Interviewer: What is the target here?

Designer: It is S-adenosylmethionine decarboxylase from an unclassified alphaproteobacterium, an enzyme that feeds polyamine synthesis. The sequence shown may be only one domain of it.

Target sequence: MRNTLFPLDDVKKTFDYKKFEKEYFDLKSWGMQTSIDLKKCNPKITKSYNHLKQYLFDLCDIIEMTRFGEPTIITFGEADNVLGYSMTQFIETSLISGHFADETNSAFIDIFSCKVYDPMKAAIFTKTYFESQSCAIGVTFRD

Interviewer: And where on it does the binder sit?

Designer: Mostly on helices. One stretch runs from Lys121 to Tyr129, with Ile124, Phe125, Lys127 and Thr128 between them. Beside it lie Asp58, Asp61 and Ile62, then Lys12, Lys13, Tyr17 and Lys18, with Glu131 in a loop at the edge. So the site offers a greasy strip flanked by both positive and negative charges.

Interviewer: What is the starting binder?

Designer: A nanobody of 113 residues, numbered straight along the chain.

Starting binder: DVQLVESGGGLVQPGGSLRLSCAASESIFRRPLMAWYRQGPGEQRELVAVIVGEKSTDYADSVKGRFTISRDNAKNMVYLLMSNLRPEDTAVYYCNRFDEDPWGQGTQVTVSS

The predicted pose of the binder on its target:
């Protein structure tokens, strides 16, 4: 079985965080992960070390996560189709990671935490921050 | 106390324009993301527009091209300029930090001939 991420515009039509949070606790989840795929981002933002650093700070503020240490943001990939920044930010409850593909102005971001957070807020903030034309989201409860 | 105060609503004819304002306490306004929501009669509250920082914005498809969100960080104000209004835009409009308590009272917009 293969799971795919779903268009943010479709998911947000039915998403209710109070219901989501209740399900998280009713299932006794250990944690959760949100995967966010962006297309057609603004390259002035995705290719900027300082904008990526600020994104991580603002994201953590928005989902109420405490950063642990400084983020790592480095250029990865020697092949044209994977070249771009990779980033990690440890948080007290796990980590955030992502990769930015310069060729397509795409972004692939994962937010993993053992503390529940609002994945819709995270995805809408992320899409808007990078000025992306489309966003897909997936959420997994971890056990 | 933390407060959000929406204003600028009213009765307007189809095709008309309104500018909504939102005054926020400094603690609320320091968030990087602010948004406008609306709730029509018998409907769930829906996201209309978001702004990150001073210039990065996004909109619901139903209002894209007609509505403009902006903010003035010096005055702790968020605005929603609504143009070419339609009857389906009738709702109570709220500004918020993004679906977080506290909520203001909202401001009523009614588009009717």
């Amino acid at each position: 079985m293969r799971n795919t991420l779903f268009p943010l515009d479709d998911v947000k039509k039915t998403f209710d965080y109070k219901k989501f949070e209740k399900e998280y606790f009713d299932l006794k989840s250990w944690g959760m992960q949100t995967s966010i795929d962006l297309k057609k981002c603004n390259p002035k933002i995705t290719k900027s070390y300082n904008h990526l650093k600020q994104y991580l700070f603002d994201l953590c503020d928005i989902i109420e996560m405490t950063r642990f240490g400084e983020p790592t943001i480095i250029t990865f990939g020697e092949a044209d189709n994977v070249l771009g920044y990779s980033m990690t930010q440890f948080i007290e409850t796990s980590l955030i990671s992502g990769h930015f593909a310069d060729e397509t102005n795409s972004a692939f971001i994962d937010i993993f935490s053992c503390k529940v957070y609002d994945p819709m807020k995270a995805a809408i903030f992320t899409k808007t921050y990078f000025e992306s034309q489309s966003c897909a989201i997936g959420v997994t409860f971890r056990d | 106390d933390v407060q959000l105060v929406e204003s600028g609503g009213g009765l307007v004819q189809p095709g008309g324009s309104l500018r909504l304002s939102c005054a926020a306490s400094e603690s609320i306004f320091r968030r990087p993301l602010m948004a406008w929501y609306r709730q029509g009669p018998g409907e769930q509250r829906e996201l209309v527009a978001v702004i990150v920082g001073e210039k990065s914005t996004d909109y619901a498809d139903s209002v894209k091209g007609r509505f403009t969100i902006s903010r003035d960080n010096a005055k702790n104000m968020v605005y929603l300029l609504m143009s070419n209004l339609r009857p389906e835009d009738t709702a109570v409009y709220y500004c918020n930090r993004f679906d977080e308590d506290p909520w203001g009272q909202g401001t009523q917009v009614t588009v009717s001939s």

Designer: In its modelled complex, the binder's Val50 and Val52, in CDR2, lie against the target's Ile124, Phe125 and Thr128. Phe98, in CDR3, covers Lys121 and Ile124. In CDR1, Pro32 and Leu33 meet Ile62. Around that core, the binder's Asp58 pairs with the target's Lys127, and Glu100 with Lys121. The structures are computed, and so is every effect on binding we discuss: each comes from a modelled judgement of the interface, not from a laboratory test.

Interviewer: Let's begin in CDR2. Does Val52→Leu reduce how well the binder holds onto the target?

Designer: Yes, the predicted hold is greatly reduced, so the starting design stays the parent. Val52 touches the target's Phe125 and Thr128. With Leu, the model finds no placement it can trust, so there are no new contacts to read. My inference is that the longer side chain is a poor fit in a tight spot.

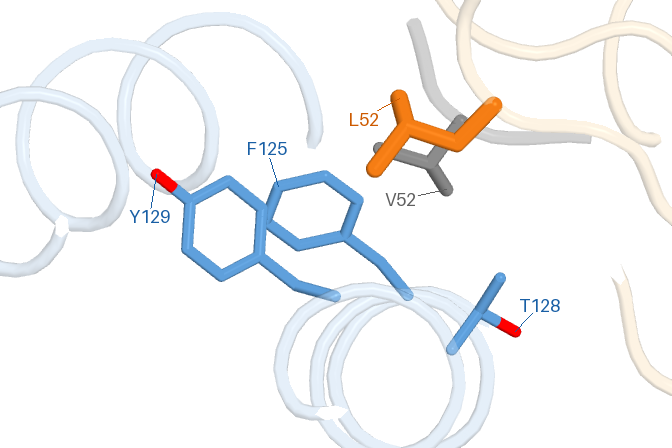
Close-up of Val52→Leu with the target's Phe125, Thr128 and Tyr129; the old side chain is gray, the new one orange and the target's residues blue. Only one of the repeated predictions is pictured each time, with dashes for its possible hydrogen bonds; the text goes by what most predictions agree on, which may be fewer bonds.

Interviewer: Is Thr57→Asn/Phe98→Ala an upgrade over the parent for binding?

Designer: No, it's a predicted downgrade, and the parent is unchanged. Thr57, in CDR2, only grazes the target's Thr128, while Phe98 covers Lys121 and Ile124. The pair leaves the model without a dependable pose. Ala gives up most of Phe's greasy surface, which may be the cost, but the two edits come together and can't be separated.

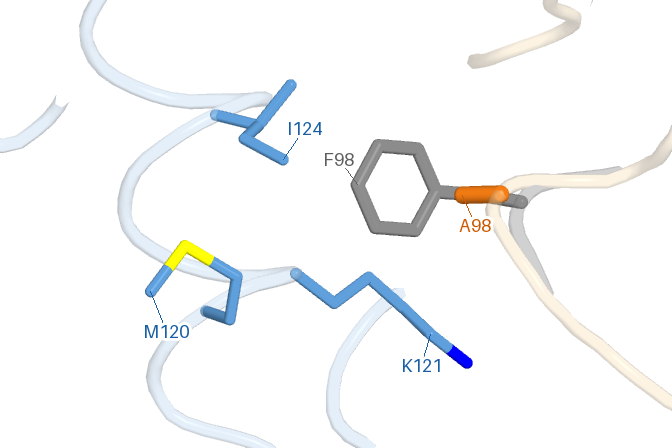
Close-up of Phe98→Ala with the target's Met120, Lys121 and Ile124.

Interviewer: Suppose Phe98→Ile were present. Would this binder become a poorer binder of the target?

Designer: No, a better one, by prediction, and it becomes the new parent. Ile98 still lies against the target's Lys121 and Ile124. Elsewhere, the binder's Asp101 gains a salt bridge with Lys18, Ser56 now touches Glu131, and two close pairs of like charges ease: Arg31 with Lys121, and Glu100 with Glu64. A likely reading is that the more compact Ile keeps the greasy contact and lets the surroundings settle better.

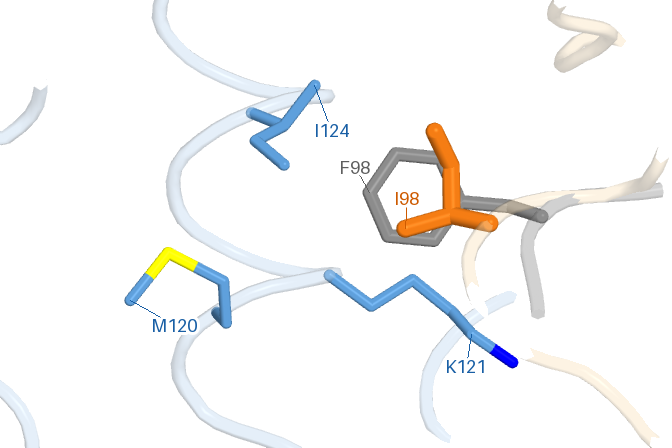
Close-up of Phe98→Ile with the target's Met120, Lys121 and Ile124.

Interviewer: The parent has changed, so what happens to binding if we go with Val52→Leu now?

Designer: It gets weaker, according to the model, and the Ile98 parent stands. This time the pose can be read. Leu52 touches the same target residues as Val52 does: Phe125, Thr128 and Tyr129. The losses are in its neighbours: Pro32 leaves Asp58, Leu33 leaves Ile62 and Val50 leaves Thr128. The extra length probably costs more around position 52 than it earns there.

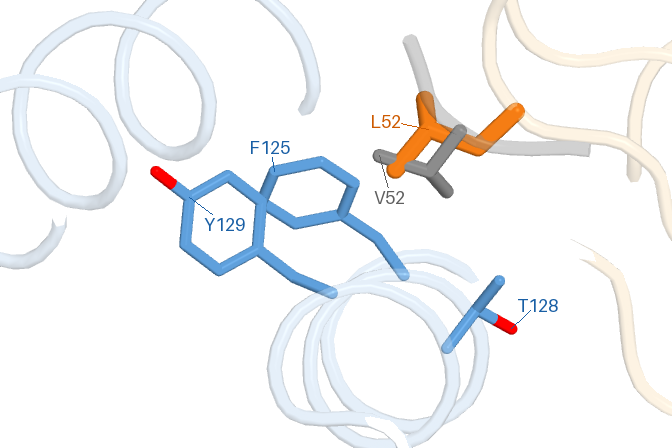
Close-up of Val52→Leu, made in the new parent, with the target's Phe125, Thr128 and Tyr129.

Interviewer: Would the Pro32→Ile/Asp99→Asn variant bind the target weaker than the parent, or stronger?

Designer: Probably neither; the two are predicted to be roughly equal, and the parent is kept. Ile32, in CDR1, touches the target's Asp58 just as Pro32 does. In CDR3, Asp99 sits near the target's Asp118, an unfavorable pairing of like charges, and Asn99 makes no steady contact at all. Removing that repulsion would be expected to help a little, yet no gain appears for the pair.

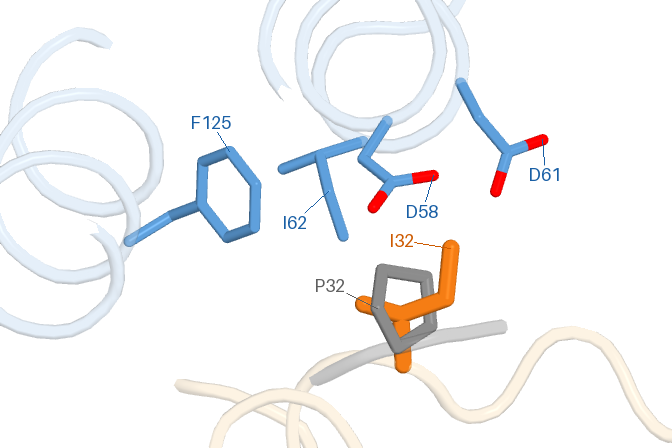
Close-up of Pro32→Ile with the target's Asp58, Asp61, Ile62 and Phe125.

Interviewer: Does Leu33→Trp reduce how well the binder holds onto the target?

Designer: Yes, and by a wide margin in the prediction, so the parent remains. Leu33 is a CDR1 residue resting on the target's Ile62. With Trp there, the modelled complex is too uncertain to interpret. Trp is greasy too, so lost greasiness is an unlikely cause; its much greater bulk is the more plausible one.

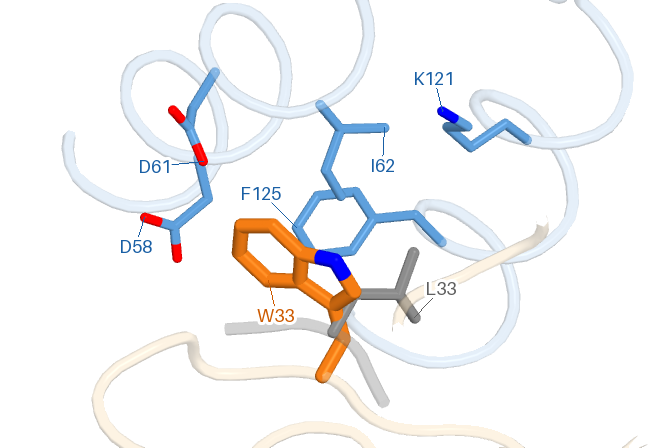
Close-up of Leu33→Trp with the target's Asp58, Asp61, Ile62, Lys121 and Phe125.

Interviewer: Back to CDR3. Is Ile98→Tyr an upgrade over the parent for binding?

Designer: No, a downgrade is predicted, and Ile98 stays. Tyr98 still reaches the target's Lys121 and Ile124, so the direct contacts look intact. What goes is around it: Leu47's contact with Ile124, Ser56's with Glu131, and the salt bridge from Asp101 to Lys18. As with Phe, a large ring here seems to suit the surroundings less well than compact Ile.

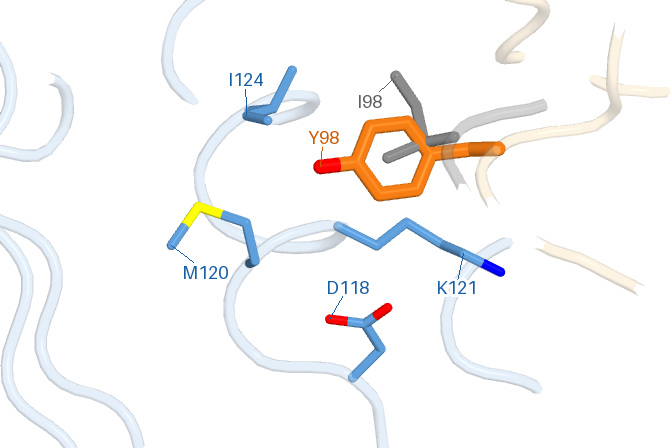
Close-up of Ile98→Tyr with the target's Asp118, Met120, Lys121 and Ile124.

Interviewer: Suppose Ile98→Ser were present. Would this binder become a poorer binder of the target?

Designer: Yes, a far poorer one in the model's estimate, and the parent holds its place. Ile98 lies on the target's Ile124 and Lys121; Ser98 yields no pose worth reading. Ser is small and polar, so it probably can't replace the greasy contact with Ile124.

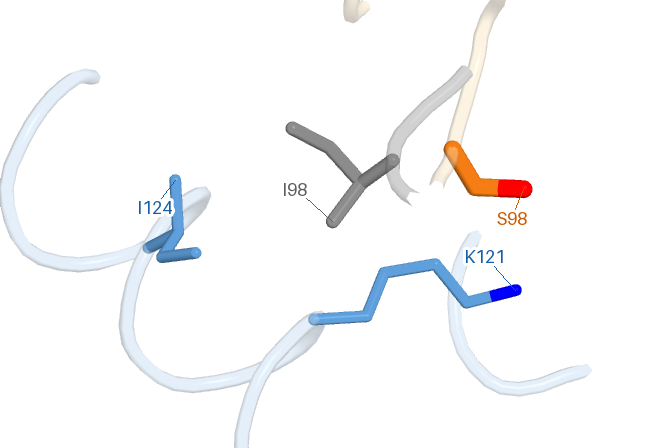
Close-up of Ile98→Ser with the target's Lys121 and Ile124.

Interviewer: What happens to binding if we go with Asp58→Trp, in the binder's CDR2?

Designer: It becomes much weaker, by prediction, and the edit is not carried forward. The binder's Asp58 forms a salt bridge with the target's Lys127 and also touches Thr128. Trp58 leaves the model unsure how the two proteins meet. Trp has no negative charge to offer Lys127, which is a reasonable explanation, though its size may matter as well.

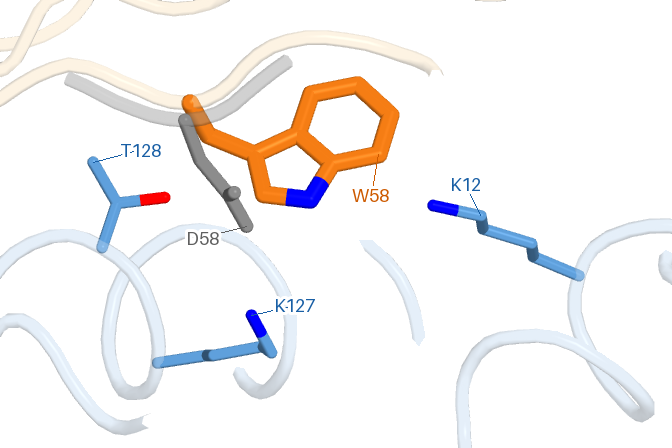
Close-up of the binder's Asp58→Trp with the target's Lys12, Lys127 and Thr128.

Interviewer: Would the Thr57→Lys/Asp99→Trp variant bind the target weaker than the parent, or stronger?

Designer: Weaker, most likely, and the predicted drop is large. The parent is retained. Thr57 makes only a slight contact with the target's Thr128, and Asp99 sits near Asp118 with the same charge. Neither new side chain can be placed with confidence. Both are much bigger than what they replace, which may be the trouble, but nothing here shows which edit does the harm.

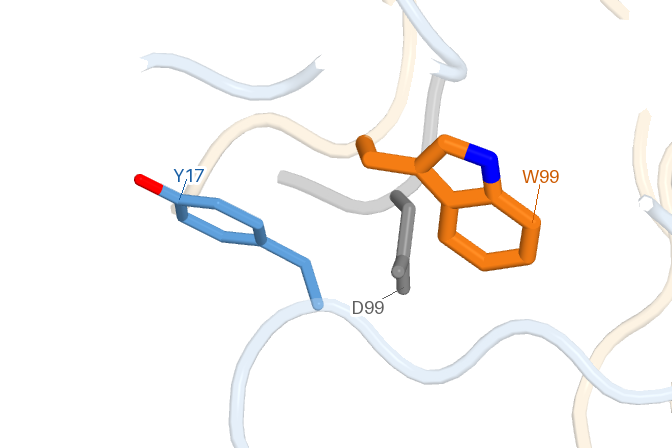
Close-up of Asp99→Trp with the target's Tyr17.

Interviewer: Does Pro32→Ile/Glu54→Asn reduce how well the binder holds onto the target?

Designer: No, the predicted hold becomes much firmer, and this pair goes into the new parent. Ile32 now touches the target's Asp58, Asp61 and Ile62, where Pro32 meets only Asp58. In CDR2, Glu54 has no steady contact, while Asn54 lies against Tyr129 and hydrogen-bonds to its backbone. Added contacts at both positions plausibly explain the gain. Pro32→Ile brings no gain when paired with Asp99→Asn, which makes Asn54 look important, but neither edit is tested alone.

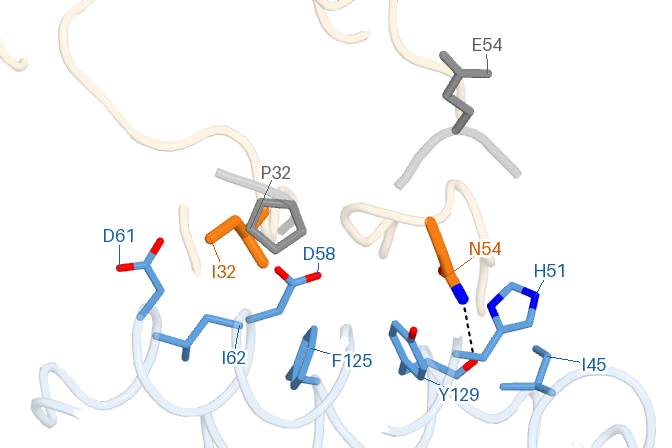
Close-up of Pro32→Ile/Glu54→Asn with the target's Ile45, His51, Asp58, Asp61, Ile62, Phe125 and Tyr129.

Interviewer: Is Thr57→Arg an upgrade over the parent for binding?

Designer: No, it's a large downgrade in the prediction, and Thr57 stays. Arg57 merely brushes the target's Thr128, much as Thr57 does. Meanwhile Asn54 loses its hydrogen bond to Tyr129's backbone, Val52 loses Tyr129, and Ile32 loses Asp61. Ser56 picks up Thr128 in exchange. I'd infer that a long, charged side chain unsettles this loop without finding a partner of its own.

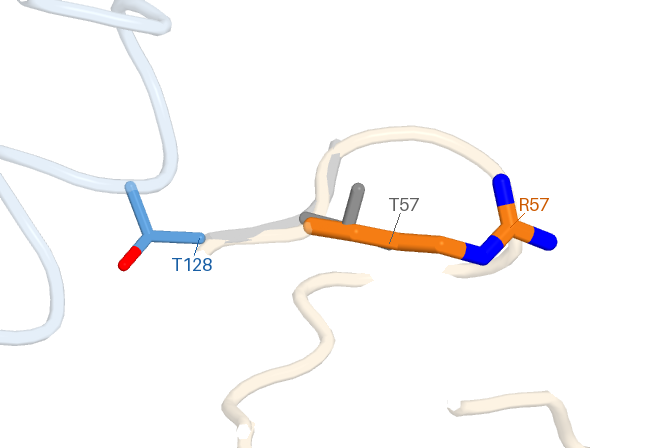
Close-up of Thr57→Arg with the target's Thr128.

Interviewer: Suppose Val50→Gln were present. Would this binder become a poorer binder of the target?

Designer: Yes, a far poorer one is expected, so the parent is unchanged. Val50 sits against the target's Ile124 and Thr128, and Gln50 gives no trustworthy complex. Gln is longer and polar, probably a bad match for a spot facing greasy Ile124.

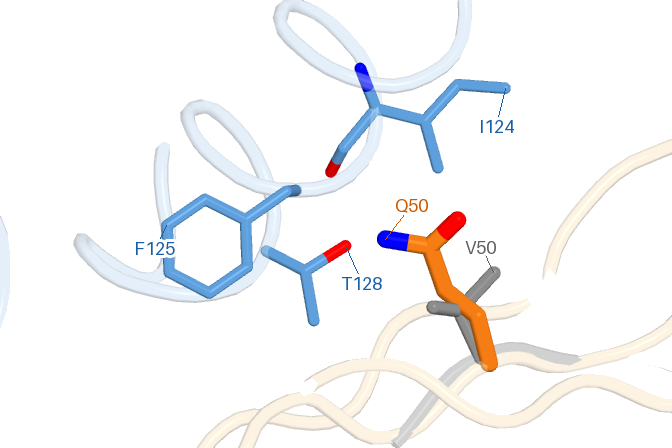
Close-up of Val50→Gln, with the variant laid onto the earlier design's pose, and the target's Ile124, Phe125 and Thr128.

Interviewer: What happens to binding if we go with Val52→Phe?

Designer: Binding gets much weaker, as modelled, and Val52 is kept. It touches the target's Phe125, Thr128 and Tyr129, and the model can't settle Phe52 among them. An aromatic neighbour might seem to welcome another ring, but size is again the likely obstacle, in line with both Leu trials.

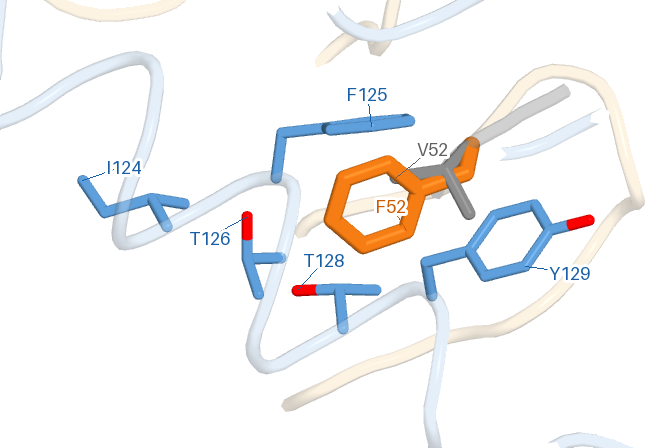
Close-up of Val52→Phe, with the variant laid onto the earlier design's pose, and the target's Ile124, Phe125, Thr126, Thr128 and Tyr129.

Interviewer: Would the Lys55→Gly variant bind the target weaker than the parent, or stronger?

Designer: Stronger, most likely, and it becomes the new parent. Position 55 is in CDR2, yet neither Lys55 nor Gly55 makes a steady contact with the target. The contacts therefore don't explain the predicted gain.

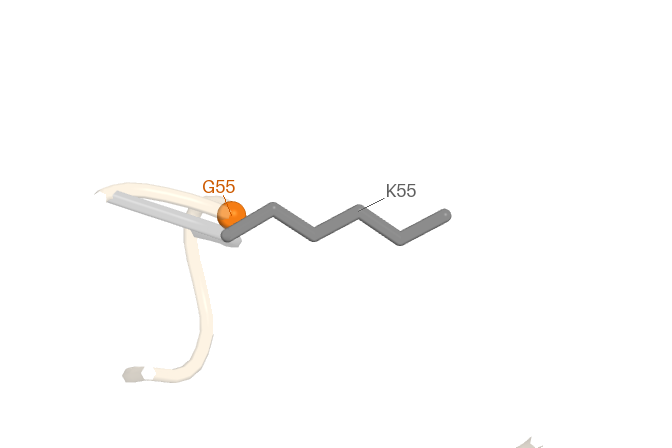
Close-up of Lys55→Gly, where no target residue is close enough to be drawn.

Interviewer: Does Ser56→Arg reduce how well the binder holds onto the target?

Designer: Yes, the predicted hold is greatly reduced, and the parent stands. Ser56 touches the target's Tyr129 and hydrogen-bonds to Glu131. Arg56 swaps that for a salt bridge with Glu131 and contacts with Ile45 and Thr128, which looks attractive on paper. However, the binder's Arg30 loses its salt bridge with Asp61. Perhaps the bulky Arg disturbs more of the interface than its new charge pairing repays.

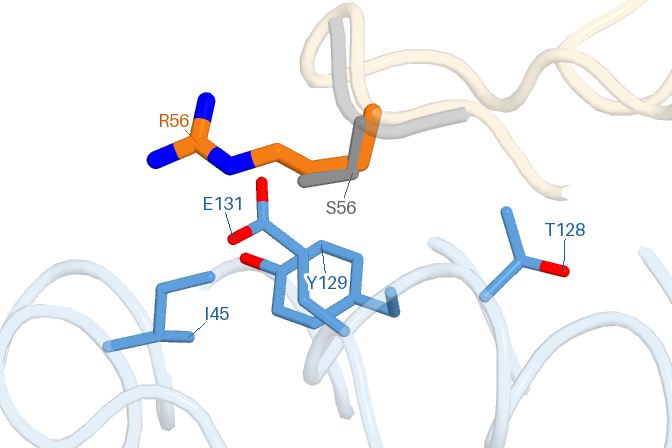
Close-up of Ser56→Arg with the target's Ile45, Thr128, Tyr129 and Glu131.

Interviewer: Is Arg30→Gly an upgrade over the parent for binding?

Designer: No, it's a sideways move by prediction, and the parent keeps Arg30. That CDR1 residue has a salt bridge with the target's Asp61 and a hydrogen bond to its backbone, but it also sits near Lys121, which carries the same charge. Gly30 has no steady contact. The attraction and the repulsion may roughly cancel, which would fit the flat result.

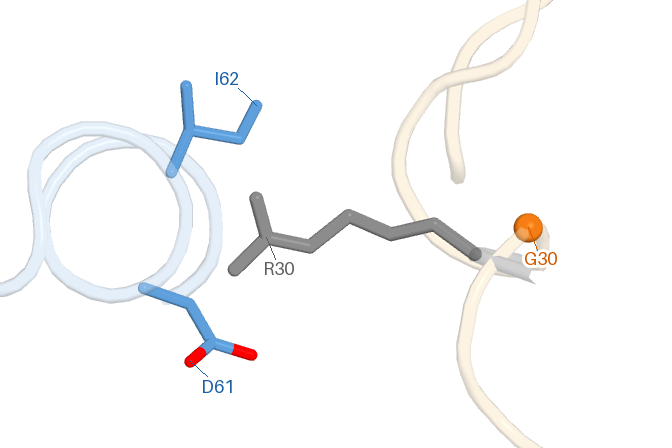
Close-up of Arg30→Gly with the target's Asp61 and Ile62.

Interviewer: So which design ends up best?

Designer: The parent with Pro32→Ile, Glu54→Asn, Lys55→Gly and Phe98→Ile. It is predicted to bind far better than the starting design, and its modelled interface is confident.

Final binder: DVQLVESGGGLVQPGGSLRLSCAASESIFRRILMAWYRQGPGEQRELVAVIVGNGSTDYADSVKGRFTISRDNAKNMVYLLMSNLRPEDTAVYYCNRIDEDPWGQGTQVTVSS

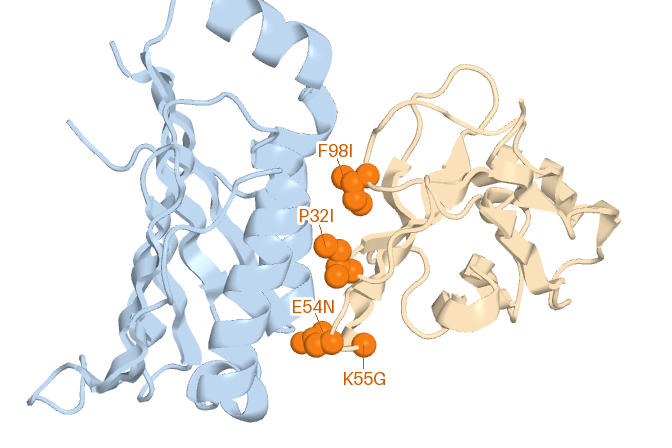
The whole final complex, with the target pale blue, the binder pale orange and the side chains that differ from the start shown as orange spheres.

Interviewer: What does this target want from a binder?

Designer: The predictions favor compact, greasy side chains along the target's Lys121–Tyr129 stretch. Val suits position 50, where Gln fares far worse, and position 52, where Leu and Phe both lose. Ile suits position 98 better than Phe, Tyr or Ser; Ala also does worse there, though only alongside Asn57. Leu33 is favored over Trp beside Ile62.

Interviewer: And around that core?

Designer: They favor a negative charge at position 58 to meet Lys127, and a small polar Ser at 56, near Tyr129 and Glu131. Ile32 with Asn54 is strongly favored as a pair, with the credit unshared between them. Gly55 is favored for reasons the contacts don't show. Arg30 appears dispensable.

Interviewer: What should a designer avoid?

Designer: Bulk in the tight spots, above all at 33 and 52, and long charged side chains in CDR2. Arg at 56 or 57 is predicted to be costly, even where it gains a salt bridge. Lys57 and Trp99 fail together, so blame for either stays open. The broader lesson is to check what an edit does to its neighbours: several weaker variants keep their own contacts while those around them are lost.